# Fitting a nanobody to a DUF306 protein

A tyrosine sits in a loop of a DUF306 domain-containing protein from Stenotrophomonas, offering a binder both a ring to pack against and a hydroxyl to hydrogen-bond with. This protein was the target for a nanobody design.

Target sequence: MVLTGCGYKTETGTGLLTEFEYLGCAGDWNETIYDPEVTVSGTPGAATFLVRNPAGCGYDQGSNGKARVDGNTLKLDYTLSSSGGDMAACICEYRARFLISGLPADVTKVRVNGDKARLKGDLIRTSEAPPR

Starting nanobody: QVQLVESGGGMVQPGGSLRLSCAASGFSVSDAEMSWVRRAPGKGPEWVSTIFPNGGSTSYADSVKGRFTISRDNAKNTLYLQMNSLKPEDTALYYCTAIYWIRIDGGRTPSFYWGQGTQVTVSS

Every structure and outcome here was a computed prediction, with nothing measured at the bench. Numbering runs sequentially along each chain and follows no antibody scheme.

That tyrosine, target Y59, began among the nanobody's E33, W47, T50 and F52, while the CDR3 loop covered target Y34 and I91. Each step mutated the working design, meaning the best so far, and was judged against it.

## Step 1: T50->Y

In CDR2, T50 lay against target Y59 and hydrogen-bonded to it. With tyrosine there, the nanobody was predicted to bind far worse, and the mutation was dropped. No reliable binding position emerged, perhaps because a ring could not fit where the small threonine had sat.

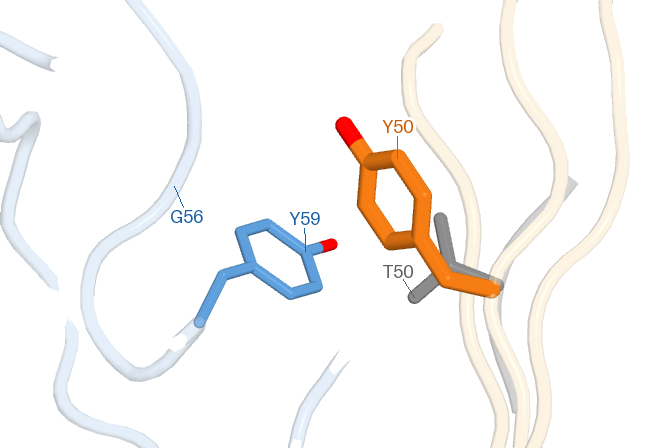
T50->Y overlaid on the earlier pose, with the old side chain gray, the new one orange, and target G56 and Y59 blue. Throughout, dashed lines are the polar contacts of just the one model drawn; a bond that most other predictions lack is treated as absent in the text.

## Step 2: F52->I + W101->F

The nanobody's F52 rested on target Y59 and L80, and its W101 on target Y34 and I91. Shrinking both was predicted to impair binding severely. I52 only grazed target N113, while F101 kept Y34 but lost I91. Reduced packing was a likely cause, though neither mutation could be blamed alone.

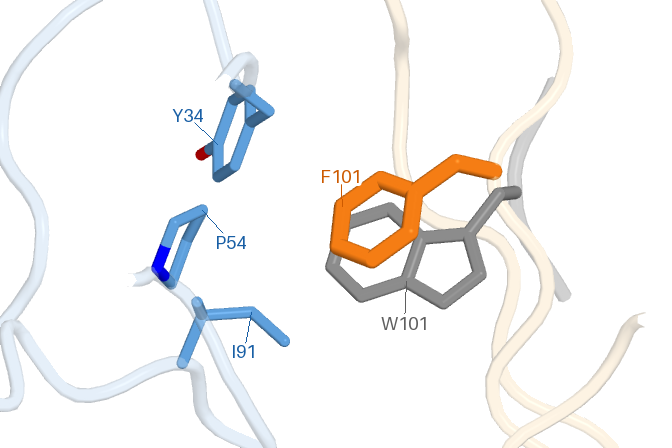
W101->F beside target Y34, P54 and I91.

## Step 3: P110->F

P110 in CDR3 sat against target Y34 and I91. Phenylalanine was predicted to be deleterious. It touched the same residues, and the nanobody's W101 gained target P54, but its F112 lost target C90 and I91. The larger ring may have displaced its neighbor.

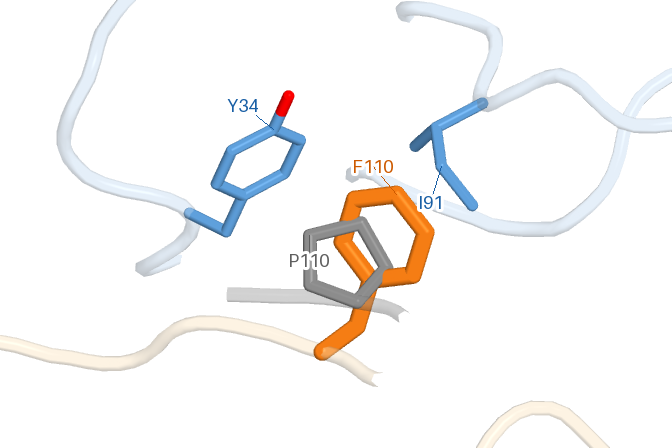
P110->F with target Y34 and I91.

## Step 4: T50->L + F52->M + T58->V

Within CDR2, T50 and F52 both met target Y59, F52 also reached target L80, and T58 brushed target T79. The triple mutant was predicted to bind much worse and could not be placed with confidence. Losing a hydroxyl and an aromatic ring beside Y59 plausibly contributed.

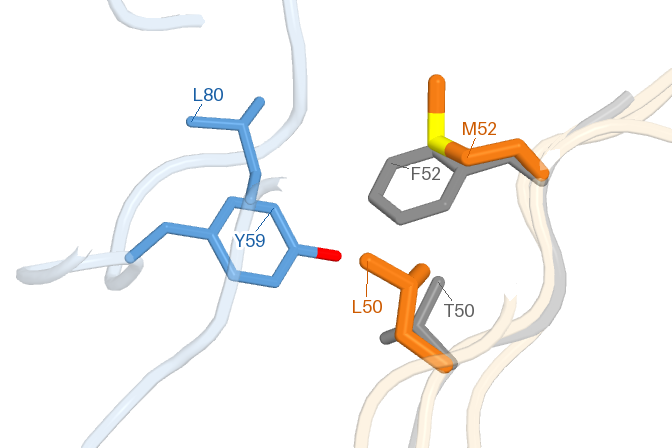
T50->L + F52->M superimposed on the earlier pose, near target Y59 and L80.

## Step 5: D31->S + Y100->D + P110->A

Neither D31 in CDR1 nor Y100 in CDR3 had a lasting partner, whereas P110 touched target Y34 and I91. The combination was predicted to be neutral and was not kept. A110 retained only Y34, while the nanobody's W101 picked up target P54 and A55, possibly offsetting the loss.

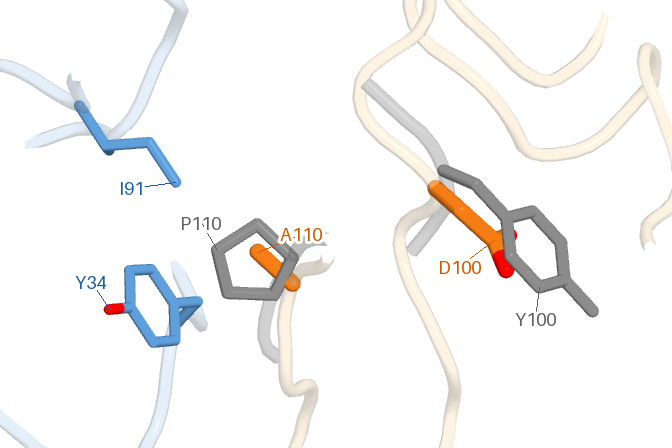
Y100->D + P110->A with target Y34 and I91.

## Step 6: T109->V

T109 in CDR3 only skimmed target Y34. Predicted binding was essentially unchanged with valine, so threonine stayed. V109 lightly touched target T32 and Y34, and the nanobody's D62 met target S83. A similarly sized side chain at the rim probably had little to alter.

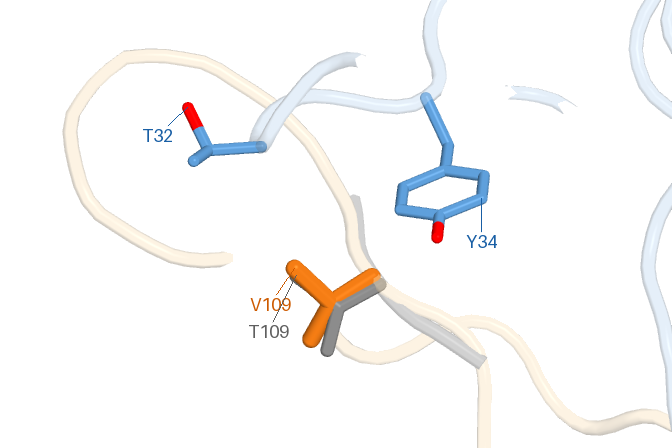
T109->V near target T32 and Y34.

## Step 7: T50->M + W101->I

The nanobody's T50 hydrogen-bonded to target Y59, and its W101 covered target Y34 and I91. This pair of replacements was predicted to impair binding.

M50 touched Y59 without the hydrogen bond, and I101 kept only Y34. Elsewhere in the nanobody, E33 gained target A55, F52 traded target Y59 for N113, and R108 lost its hydrogen bonds to Y34. Flexible methionine seemed able to squeeze in, but both patches were disturbed.

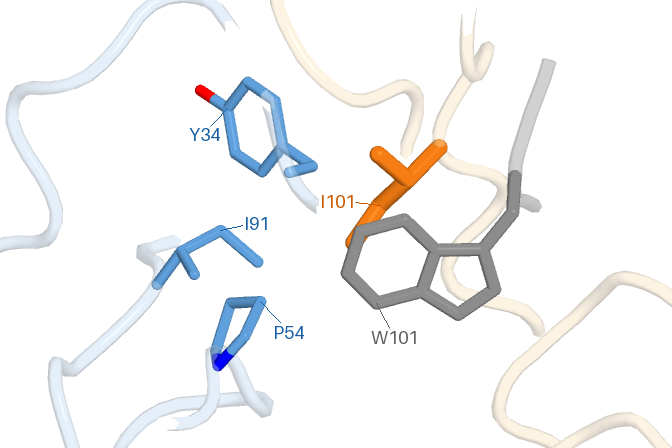
W101->I beside target Y34, P54 and I91.

## Step 8: S59->E + R108->V

S59 in CDR2 hydrogen-bonded to the backbone of target L80 and touched target S81. R108 in CDR3 held target Y34 through packing and hydrogen bonds, and formed a salt bridge with target D115. Replacing both was predicted to be strongly deleterious.

No dependable complex emerged. Lost polar contacts could explain this, as could a more negative nanobody facing a site bearing several aspartates.

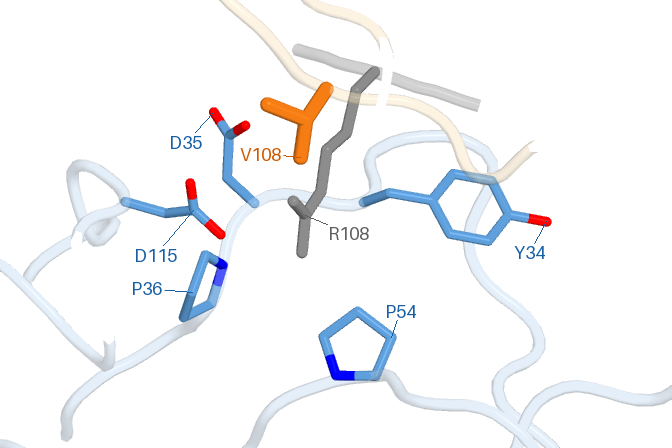
R108->V with target Y34, D35, P36, P54 and D115.

## Step 9: E33->R + F52->Y + G107->R

E33 in CDR1 hydrogen-bonded to target Y59 and the backbone of target G56. The nanobody's F52 leaned on target Y59 and L80, and its G107 grazed target I33 and D35. The variant was predicted to bind far worse, and its placement was uncertain. Reversing the charge of E33 was a plausible cause, though never tested alone.

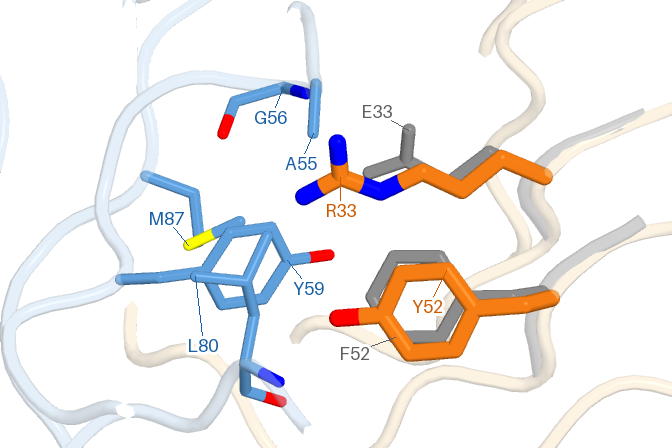
E33->R + F52->Y laid over the earlier pose, with target A55, G56, Y59, L80 and M87.

## Step 10: T50->F + G107->R

The nanobody's T50 offered its hydroxyl to target Y59, while G107 in CDR3 lay at the edge of target I33 and D35. Enlarging both was predicted to impair binding heavily. There was no trustworthy pose to inspect, but crowding at position 50 would agree with step 1.

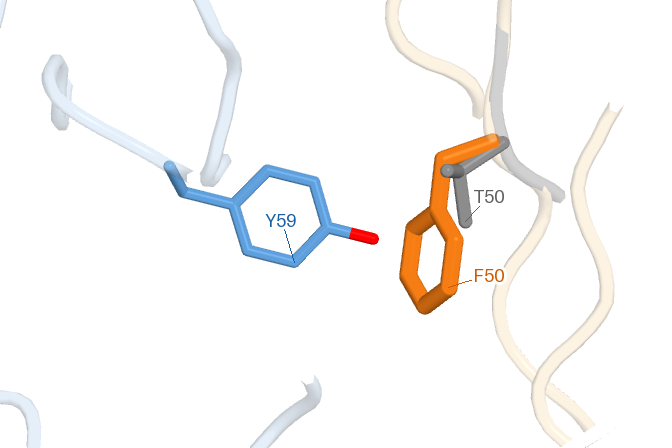
T50->F overlaid on the earlier pose beside target Y59.

## Step 11: T50->R + R108->V

These mutations replaced the nanobody's T50, a partner of target Y59, and its R108, a partner of target Y34 and D115. Together they were predicted to be highly deleterious, leaving the starting sequence as the working design. The binding position was unresolved, possibly because both patches were disrupted at once.

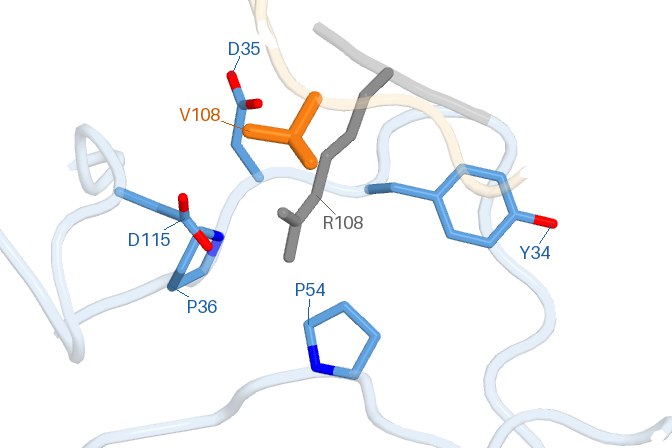
R108->V near target Y34, D35, P36, P54 and D115.

## Step 12: I102->P

I102 in CDR3 made no consistent contact with the target. Proline was predicted to improve binding, and it entered the working design.

P102 had no steady partner either. Framework residue P45 gained target D86, while the nanobody's R108 lost its packing and hydrogen bonds with target Y34. These contacts did not explain the gain. Proline restricts the backbone and may have favored a useful loop shape.

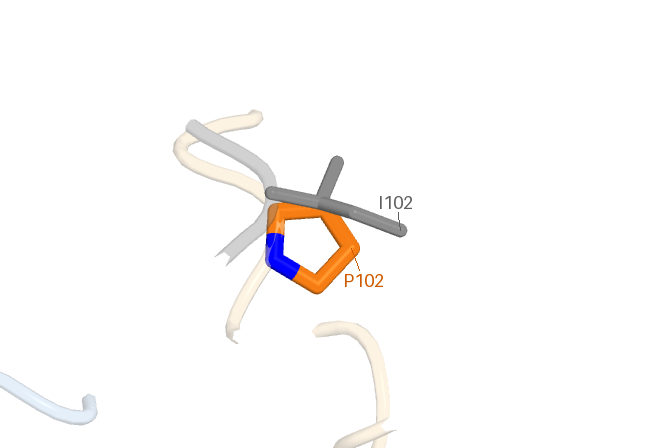
I102->P, with no target residue close enough to be drawn.

## Step 13: N54->L + S57->I

In CDR2, N54 hydrogen-bonded to target D115, and S57 had no regular partner. The double mutant was predicted to bind better and became the working design.

L54 rested against D115, while I57 reached target D77 and N113. Even polar residues have carbon atoms to pack against, and the added surface may have outweighed the lost hydrogen bond.

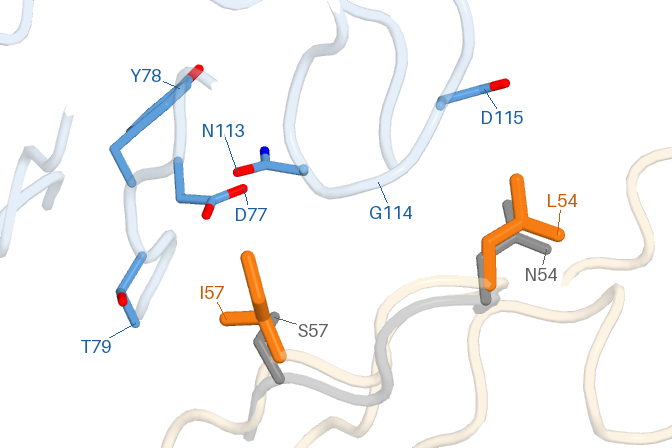
N54->L + S57->I with target D77, Y78, T79, N113, G114 and D115.

## Step 14: L54->R + W101->F + T109->R

In the working design, L54 touched target D115, W101 spanned target Y34, P54, A55 and I91, and T109 had no stable contact. The new combination was predicted to be beneficial, and all three mutations were carried forward.

R54 formed a salt bridge with D115, and F101 kept all the tryptophan's partners except P54. The nanobody's R109 brushed Y34, and its P102 settled against that ring. Charge pairing was an appealing explanation, although no variant isolated it.

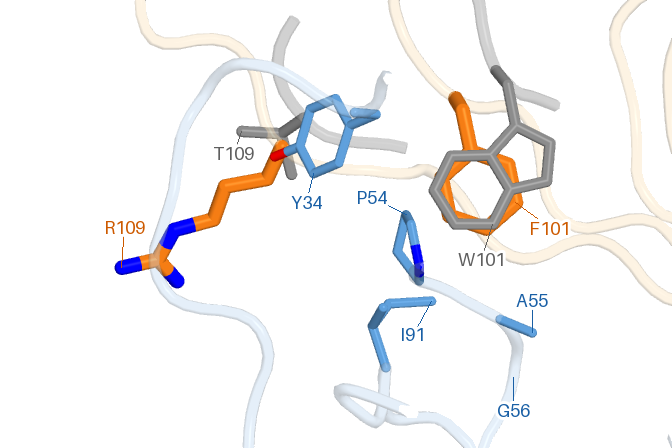
W101->F + T109->R with target Y34, P54, A55, G56 and I91.

## Step 15: F52->I

F52 in CDR2 still lay against target Y59 and L80. Isoleucine was predicted to impair binding, so phenylalanine remained. I52 met target N113 instead, and the nanobody's G107 gained a backbone hydrogen bond with target T32. As in step 2, a branched side chain apparently could not replace the ring against Y59.

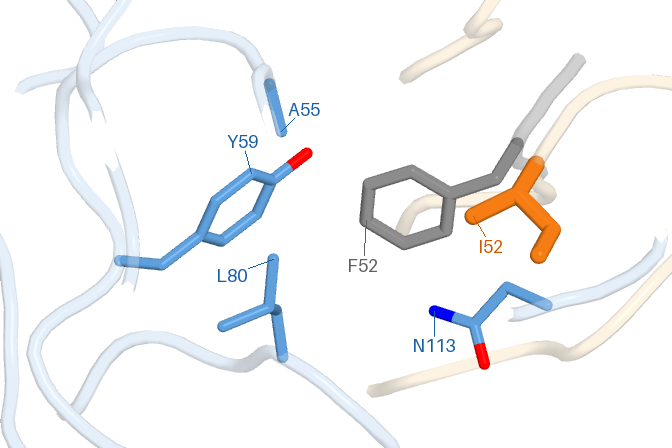
F52->I among target A55, Y59, L80 and N113.

## Step 16: D31->S + I57->S + D105->S

The nanobody's D31 had no steady partner, its I57 contacted target D77, T79 and N113, and its D105 touched target I33. With serine at all three positions, it was predicted to bind worse.

None of the serines held a contact, though the nanobody's T50 gained packing on target Y59. Alongside step 13, this suggested that I57 was useful, but losing D105 may also have mattered.

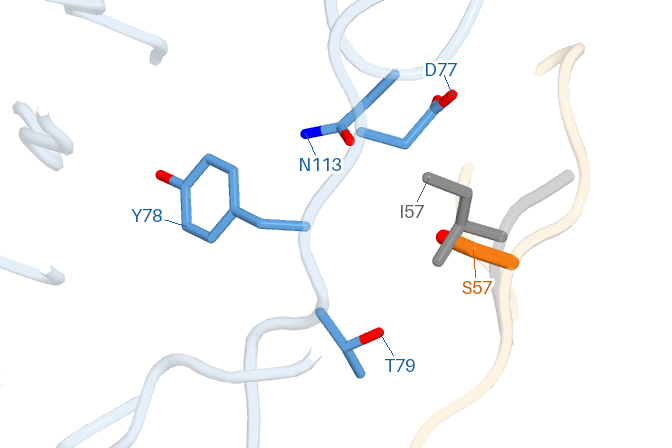
I57->S beside target D77, Y78, T79 and N113.

## Step 17: I57->R + S59->H

In CDR2, I57 lay across target D77, T79 and N113, and S59 hydrogen-bonded to the backbone of target L80. The substitutions were predicted to be severely deleterious, and no convincing pose was found. The larger side chains may have lacked room along this target strand.

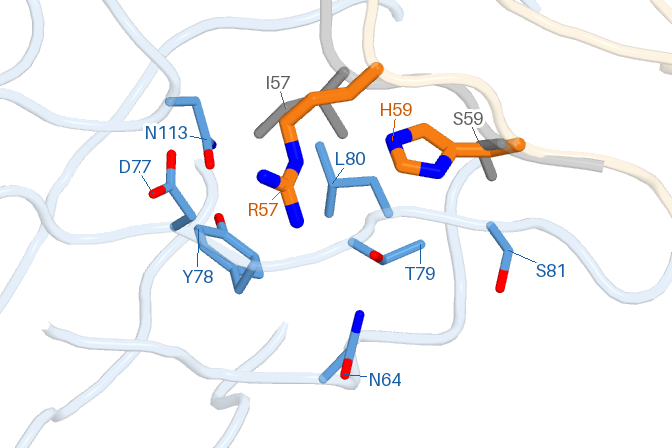
I57->R + S59->H placed on the earlier pose, with target residues including D77, T79, L80 and N113.

## Step 18: S59->V

Here the nanobody's S59, hydrogen-bonded to the backbone of target L80, changed alone. Valine was predicted to impair binding greatly and was rejected. V59 touched target S81 but made no hydrogen bond, while the nanobody's W47 lost target S81 and its I57 lost target D77. Serine's hydroxyl and small size probably both mattered, consistent with steps 8 and 17.

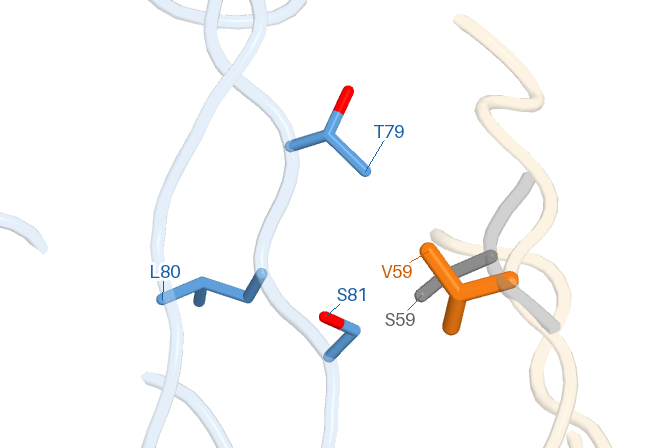
S59->V with target T79, L80 and S81.

## The resulting design

The best design came from step 14 and was predicted to bind far better than the start, with a confidently modelled interface. It carried N54->R + S57->I + W101->F + I102->P + T109->R.

Final nanobody: QVQLVESGGGMVQPGGSLRLSCAASGFSVSDAEMSWVRRAPGKGPEWVSTIFPRGGITSYADSVKGRFTISRDNAKNTLYLQMNSLKPEDTALYYCTAIYFPRIDGGRRPSFYWGQGTQVTVSS

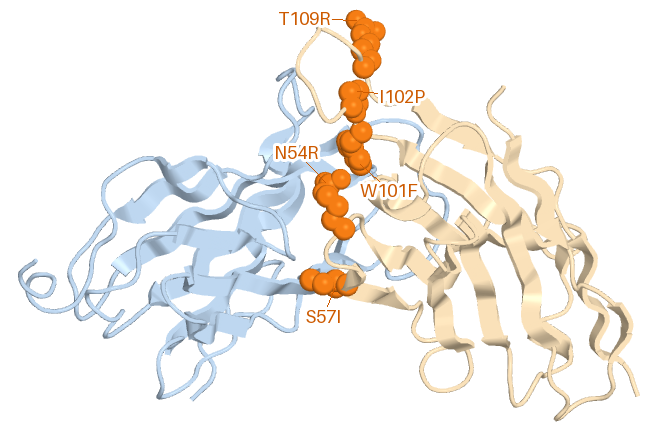
The whole final complex, with the target pale blue, the nanobody pale orange, and side chains that differ from the start as orange spheres.

## What this target wants from a binder

Around target Y59 and L80, the predictions favored the nanobody's original arrangement: hydrogen bonds from E33, aromatic packing from W47 and F52, and small hydroxyl-bearing residues at T50 and S59. Nearby, they favored a positive R54 facing target D115 and a hydrophobic I57 against target D77, T79 and N113, although each arrived with other mutations.

Around target Y34 and I91, the favored CDR3 supplied a hydrophobic surface made of I99, F101, P110 and F112, with proline at 102 possibly shaping the loop. Nanobody positions 31, 100 and 109 appeared more tolerant.

The predictions argued against larger residues at nanobody positions 50 and 59, isoleucine in place of the ring at 52, and phenylalanine at 110. Reversing the charge of E33 or replacing R108 with valine also looked risky, though those mutations were seen only in combinations.